Side-chain replacements in a nanobody modelled against an Xre/MbcA/ParS-like antitoxin

The target was an antitoxin Xre/MbcA/ParS-like toxin-binding domain-containing protein from Pseudomonadota.

Target sequence: MTTVSGIKPQTTDRALLGKAVVNAGKAMGLTQADVAEIVGRNRSGLIRDGIGPSSKAGELALLLIRLYRSVYALVGGDEDAMQHWLNTENRYFSDVPRELVRSAEGLVRVLYYLDAMRGKI

Starting nanobody, numbered sequentially along the chain: QVQLQESGGGLVQAGGSLRLSCAASGSISSLDDMGWYRQAPGKEREFVATIDYGDITKYADSVKGRFTISRDNAKNTVYLQMNSLKPEDTAVYYCAVWSISSIRGGGGPDYWGQGTQVTVSS

Computed backbone of the complex, before any changes:
């Protein structure tokens, strides 16, 4: 029997980031195509090859994951509440956060707002 | 599995300083976020600070300007420099890790340390 013992738990950081950003997107109601567009990759390359953390796409992926974590913290860990928050017009923005985050500028605006809210707790 | 070991807590007079350390071992990734929470007696555990992969930091309003989080990725260690301490900072301080591999398992911290007591006397 050939058994892998002493398994190195780390895959490449590329694979970890690619999987994480797709999962974060799905939790927020974003398709793989949406995530790929936000990070500036084609969908098949994102899924097959992951994302280098130091690349431009990697920086955007980490921001999208931070968005997920910030919204999750805001709504108390309920995915339905997270998607509700993202899909509901927010008076601060005069816009729907989920639509804002489709662009890099909008993503940063939403993150800045959420960072300010986190500081108040 | 990730294991977290805090150190550096203790008793200090108001206005003093302490530096907390948290060494992470096990299956930690350089892409994981690390941070600190605290819990005072009779209160809920509250957020103190985080540091992400890109060394972007966030702080609770109550500690901004007084506390500084930093990390040493080579040692998988996160630090909390606490200056201008107040009696209100008295709490058990917990190290926390958000694992990048646990997305969809929860948005809160995936691993916690055992805590280190910080006591600030007047």
């Amino acid at each position: 029997m050939t058994t892998v013992s002493g398994i190195k738990p780390q895959t490449t950081d590329r694979a970890l980031l690619g999987k994480a950003v797709v999962n974060a997107g799905k939790a927020m109601g974003l398709t793989q195509a949406d995530v790929a567009e936000i990070v500036g990759r084609n969908r098949s390359g994102l899924i097959r090859d992951g994302i280098g953390p130091s690349s431009k796409a990697g920086e955007l992926a980490l921001l999208l994951i931070r968005l997920y974590r910030s919204v999750y913290a805001l709504v108390g860990g309920d995915e339905d509440a997270m998607q509700h928050w993202l899909n509901t017009e927010n008076r601060y923005f005069s816009d729907v956060p989920r639509e804002l985050v489709r662009s890099a500028e909008g993503l940063v605006r939403v993150l800045y707002y959420l960072d300010a809210m986190r500081g108040k707790i | 599995q990730v294991q977290l070991q805090e150190s550096g807590g203790g008793l200090v007079q108001a206005g003093g300083s302490l530096r907390l350390s948290c060494a992470a071992s096990g299956s930690i990734s350089s892409l994981d976020d690390m941070g600190w929470y605290r819990q005072a007696p009779g209160k809920e555990r509250e957020f103190v600070a985080t540091i992400d992969y890109g060394d972007i930091t966030k702080y609770a309003d109550s500690v901004k300007g007084r506390f500084t989080i930093s990390r040493d990725n080579a040692k998988n260690t996160v630090y909390l420099q606490m200056n201008s301490l107040k009696p209100e900072d008295t709490a058990v301080y917990y190290c926390a890790v958000w694992s990048i591999s646990s997305i969809r398992g929860g948005g809160g911290p995936d691993y916690w340390g055992q805590g280190t007591q910080v006591t600030v006397s007047s």

All structures and effects described here were computed predictions, and none was confirmed by experiment.

D52E, in CDR2, was predicted to strengthen binding greatly. The binder's Asp52 had only grazed target Arg66, whereas Glu52 packed against it and formed a salt bridge. The extra methylene probably brought the same negative charge within reach of the arginine. This design became the incumbent, the basis for further replacements.

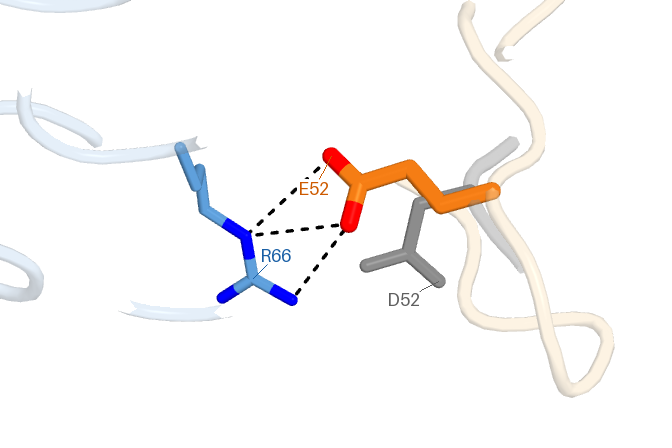
D52E beside target Arg66, with the old side chain in gray, the new one in orange and the target in blue. The close-ups each come from a single predicted structure, whose polar contacts are dashed; some don't hold up in repeat predictions, and the text doesn't count them.

Y53F, also in CDR2, was expected to give a weaker binder. Tyr53 had rested against target Pro53 and Leu62 and hydrogen-bonded to target Ser54. Phenylalanine, lacking the hydroxyl, kept only the proline contact, and the binder also lost contacts with target Asp115, Arg118 and Gly119. Tyrosine was retained.

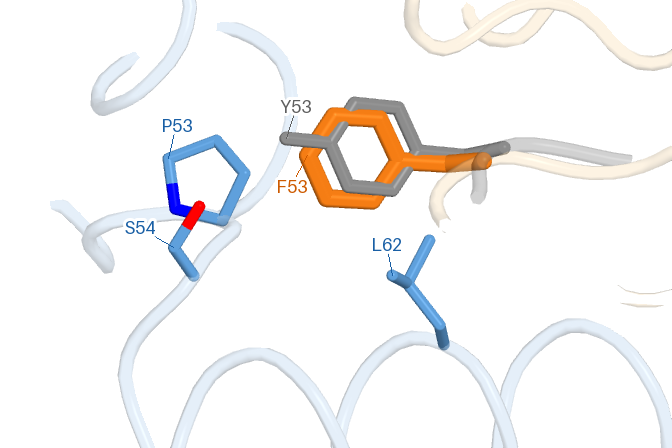
Y53F with target Pro53, Ser54 and Leu62.

In CDR1, S29R was predicted to stabilize the complex. Ser29 had lain at the fringe of target Asp13 and Leu16, and Arg29 packed against that leucine, plausibly using the long aliphatic part of its side chain. The replacement joined D52E in the incumbent.

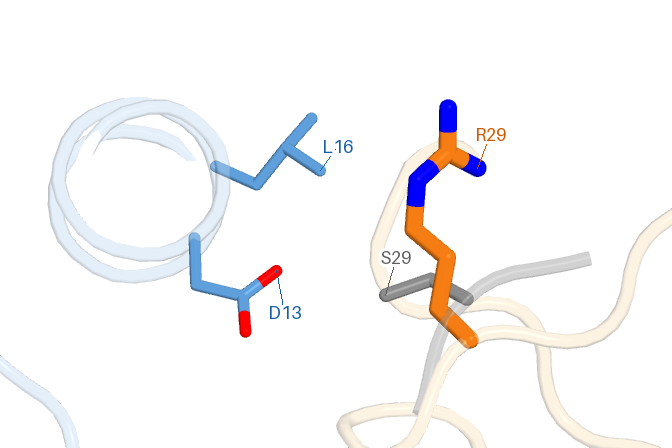
S29R with target Asp13 and Leu16.

The CDR3 replacement S99V left predicted binding about the same. Serine and valine both made only marginal contact with target Arg69, so the added hydrophobic surface apparently found little to cover. It was not carried forward.

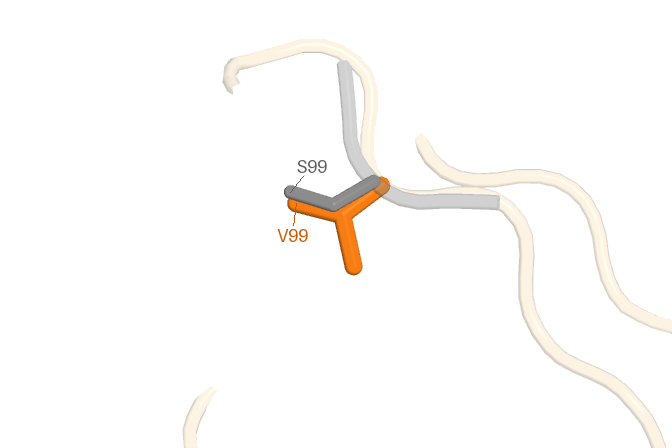
S99V, with no target residue near enough to be drawn.

Y53Q was predicted to weaken binding sharply. Glutamine still touched target Leu62 but gave up the packing on target Pro53 and the hydrogen bond to Ser54. A flexible polar side chain seemed a poor substitute for the broad ring beside the proline, and the incumbent stood.

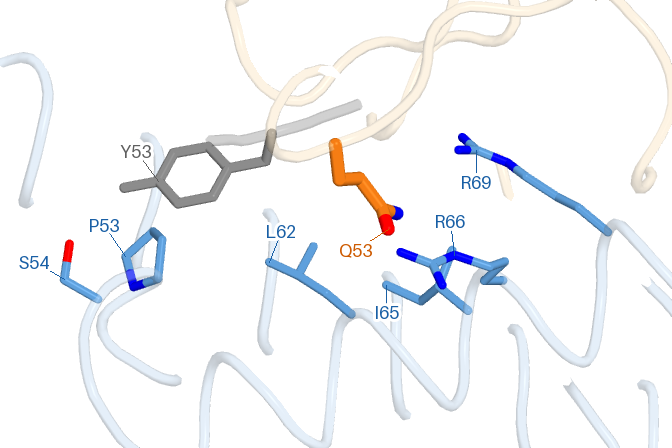
Y53Q with nearby target residues, including Pro53, Ser54 and Leu62.

With I103G in CDR3, the design was expected to bind about as well as the incumbent. Ile103 had covered Ala20, Asn23, Ala24 and Tyr68 on the target's helices, while glycine offered a backbone hydrogen bond to Asn23. That bond, with new packing of binder Glu52 on target Arg66 and Arg69, may have offset the missing side chain. Isoleucine stayed.

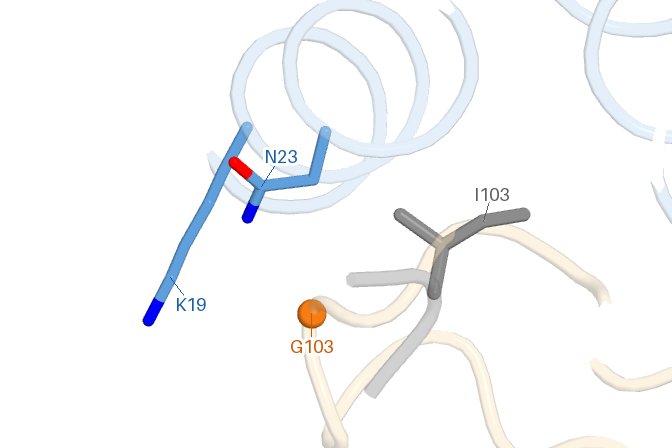
I103G near target Lys19 and Asn23, with the old binder superimposed on the new pose.

G106F+G108F, both in CDR3, was predicted to destabilize the complex severely. The glycines had scarcely met the target, whereas Phe106 lay against target Asn23, Ile65 and Tyr68, and Phe108 against target Tyr72, Gly76 and Gly77. However, the pose shifted, binder Ile103 left target Ala20 and Asn23, and binder Gly107 lost its backbone hydrogen bond to target Tyr68. The rings appeared to gain their contacts at the expense of the existing fit, though neither was tried alone. The pair was dropped.

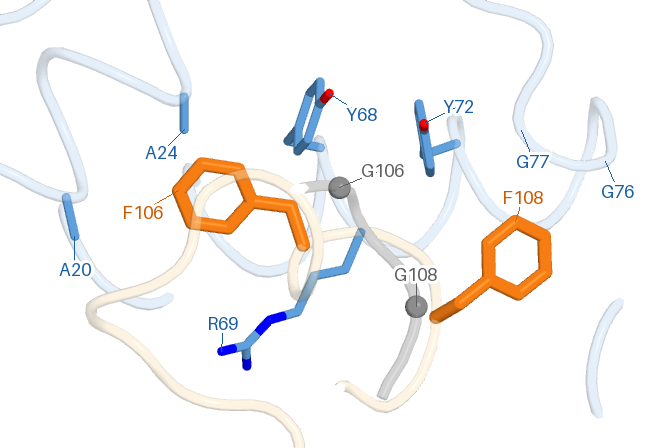
G106F+G108F near target Tyr68, Tyr72, Gly76 and Gly77, with the old binder superimposed on the new pose.

A weaker binder was expected from I103M. Methionine preserved isoleucine's contacts with target Ala20 and Tyr68 but not those with Asn23 and Ala24. Because glycine had been tolerated here, lost packing alone was an unlikely explanation, and the longer side chain may instead have been awkward to accommodate. The incumbent was unchanged.

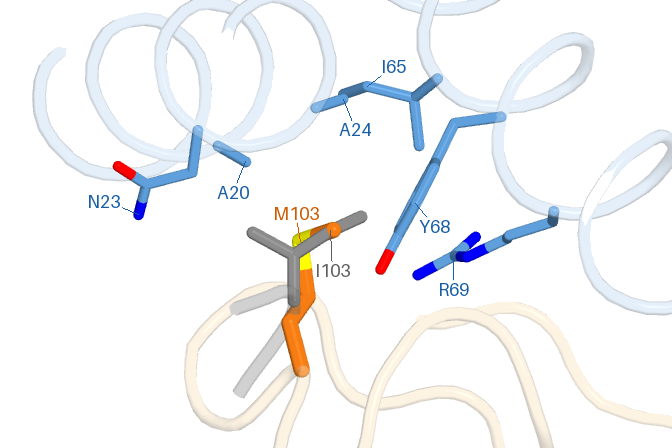
I103M among target residues including Ala20, Asn23, Ala24 and Tyr68.

K58D+I103K, spanning CDR2 and CDR3, was predicted to weaken binding greatly. The design yielded no reliable pose and was discarded. In the incumbent, Lys58 had formed a salt bridge with target Asp115, despite lying near the like charge of target Arg66, and Ile103 had occupied a largely nonpolar patch. Repulsion from Asp115, a charge in that patch or both could have been responsible.

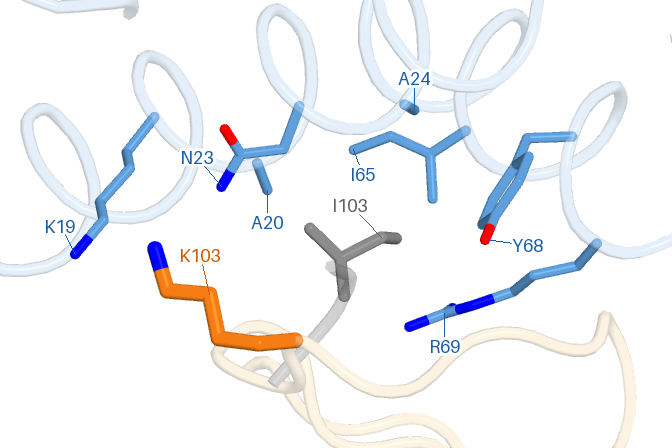
I103K near target Ala20, Asn23, Ala24 and Tyr68, with the variant placed on the earlier design's pose.

T50W, in CDR2, was expected to produce a much weaker binder. Thr50 had just brushed target Arg118, and tryptophan found no consistent partner on the target. The contacts did not explain so large an effect, although the bulky ring may have crowded its neighbours in the binder. Threonine was kept.

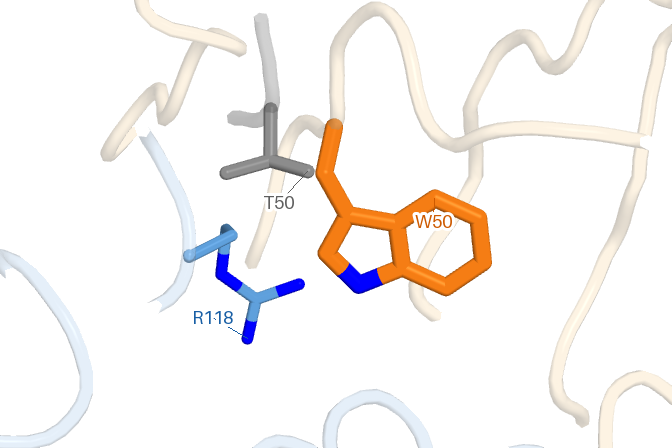
T50W beside target Arg118.

In CDR3, I100Y was predicted to destabilize the complex markedly. Ile100 had sat against target Leu16 and Ala20, whereas tyrosine left Leu16 and contacted target Leu17, Ala20, Leu62 and Ile65. This hydrophobic surface presumably suited a compact aliphatic group better than a large ring with a polar tip, and the replacement was not adopted.

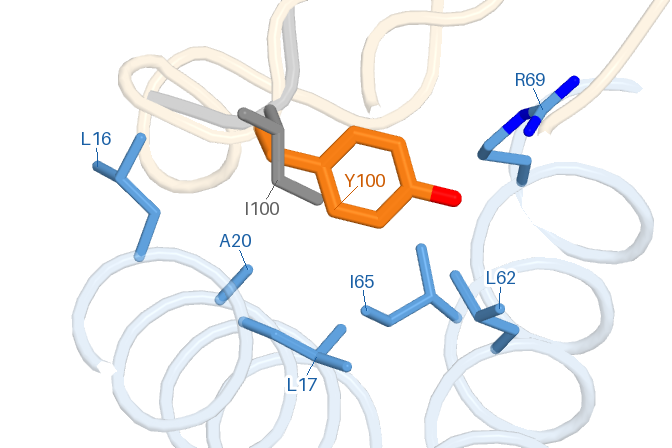
I100Y among target residues including Leu16, Leu17, Ala20, Leu62 and Ile65.

The design carrying L31R+I100D was expected to be a far weaker binder. It could not be placed on the target with confidence and was set aside. Leu31, in CDR1, had packed against target Asp13 and Pro53, and Ile100 against target Leu16 and Ala20. Burying charges at these sites was probably costly, but the two effects could not be separated.

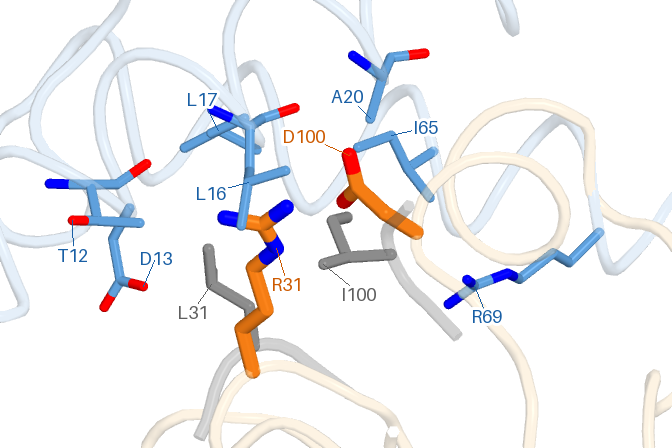
L31R+I100D near target Asp13, Leu16 and Ala20, with the variant placed on the earlier design's pose.

K58Y was predicted to weaken binding substantially. Tyrosine removed the like-charge pairing with target Arg66, hydrogen-bonded to that residue, and packed against both it and target Asp115. It could not reproduce lysine's salt bridge to Asp115, which appeared to matter more than these gains. Lys58 remained in the binder.

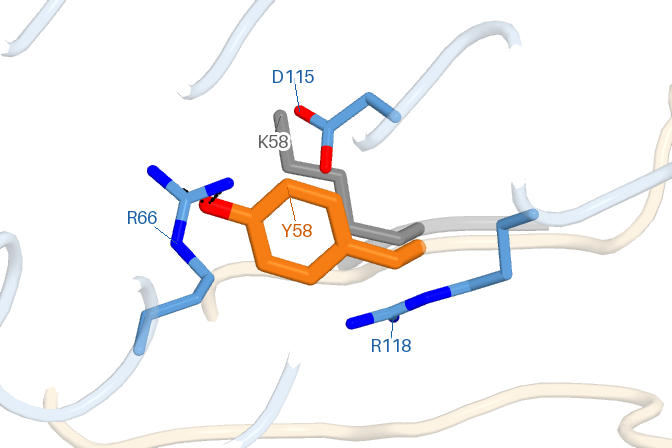
K58Y with target Arg66, Asp115 and Arg118.

S99L+S102R, in CDR3, was expected to make a stronger binder. Leu99, like the serine before it, only skimmed target Arg69, and neither serine nor arginine at binder position 102 had a steady target contact. The contacts therefore left the gain unexplained, and neither replacement could be credited alone. Both entered the incumbent.

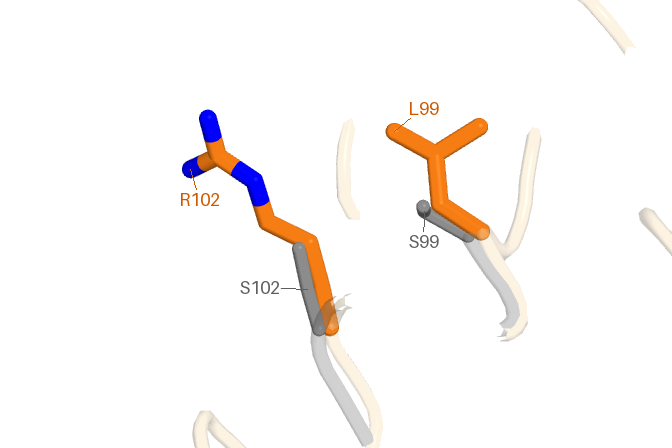
S99L+S102R, with no target residue near enough to be drawn.

G106L was predicted to destabilize the complex. Like glycine, leucine made only glancing contact with target Tyr68 and Tyr72. The contacts offered no clear cause, but the loop may have relied on glycine's small size or backbone freedom, which would also fit the earlier phenylalanine pair. Glycine was retained.

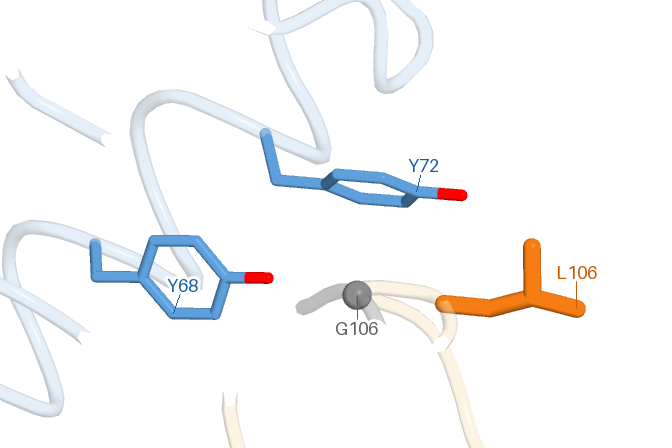
G106L with target Tyr68 and Tyr72.

R29S+I103D was predicted to weaken binding severely. In the incumbent, Arg29 now formed a salt bridge with target Asp13 as well as touching Leu16, and the restored serine made only a hydrogen bond to Asp13. Asp103 exchanged isoleucine's packing on target Ala20, Asn23 and Tyr68 for a hydrogen bond to Asn23. Binder Phe47, Trp98 and Gly107 lost contacts too. Both the reversion and the new charge may have contributed, and neither was kept.

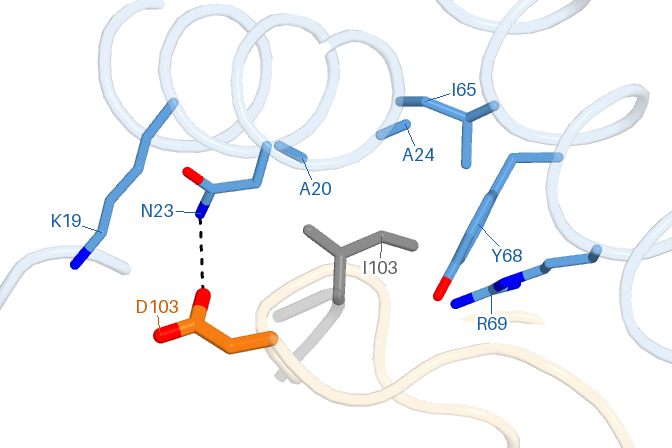
I103D among target residues including Ala20, Asn23 and Tyr68.

Y53V was expected to yield a much weaker binder. Valine, like glutamine, touched target Leu62 but lost target Pro53. Tyr53 no longer showed a hydrogen bond to target Ser54 in the incumbent, which suggested that the ring's packing on the proline was its more important contribution. Tyrosine again stayed.

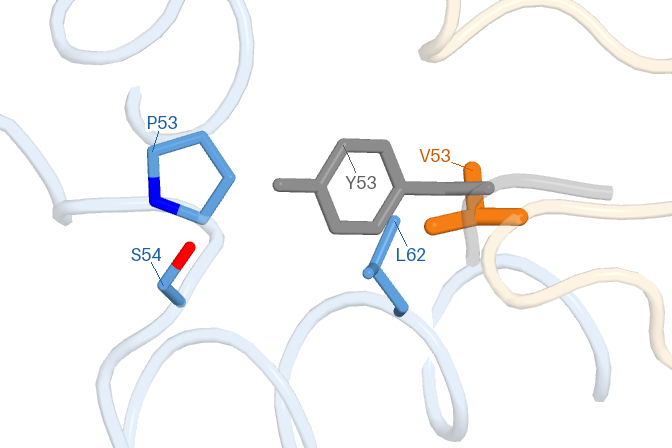
Y53V with target Pro53, Ser54 and Leu62.

The best design overall carried S29R+D52E+S99L+S102R. It had a confidently modelled interface and was expected to be a far stronger binder than the starting nanobody.

Final sequence: QVQLQESGGGLVQAGGSLRLSCAASGSIRSLDDMGWYRQAPGKEREFVATIEYGDITKYADSVKGRFTISRDNAKNTVYLQMNSLKPEDTAVYYCAVWLISRIRGGGGPDYWGQGTQVTVSS

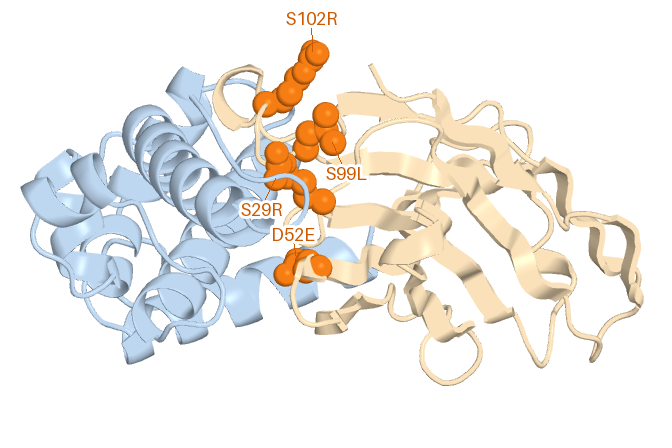
The whole final complex, with the target in pale blue, the binder in pale orange and the side chains that differ from the start as orange spheres.

Taken together, the predictions favored a binder whose charges both complemented and reached those of the target. Binder Glu52 paired with target Arg66, Lys58 with target Asp115, and Arg29 with target Asp13. They also favored tyrosine at binder position 53, over target Pro53 and Leu62, and the compact aliphatic Ile100, against target Leu16 and Ala20. Binder position 103 accepted isoleucine or glycine, while support for Leu31, Leu99 and Arg102 came only from paired replacements. Binder Asp33 and Trp98 met target Arg69, the backbone of Gly107 bonded to target Tyr68, and framework Phe47 and Asp61 met target Arg118 and Gly119, but none of these positions was varied.

The predictions disfavored removing the ring or hydroxyl at binder position 53, giving up the positive charge at 58, and introducing tryptophan at 50, tyrosine at 100, methionine at 103 or bulk in the glycine stretch of CDR3. Designs with charges at the hydrophobic positions 31, 100 and 103 also fared poorly, although always in combination. Larger side chains that touched more of the target repeatedly weakened predicted binding when those contacts came at the cost of existing ones.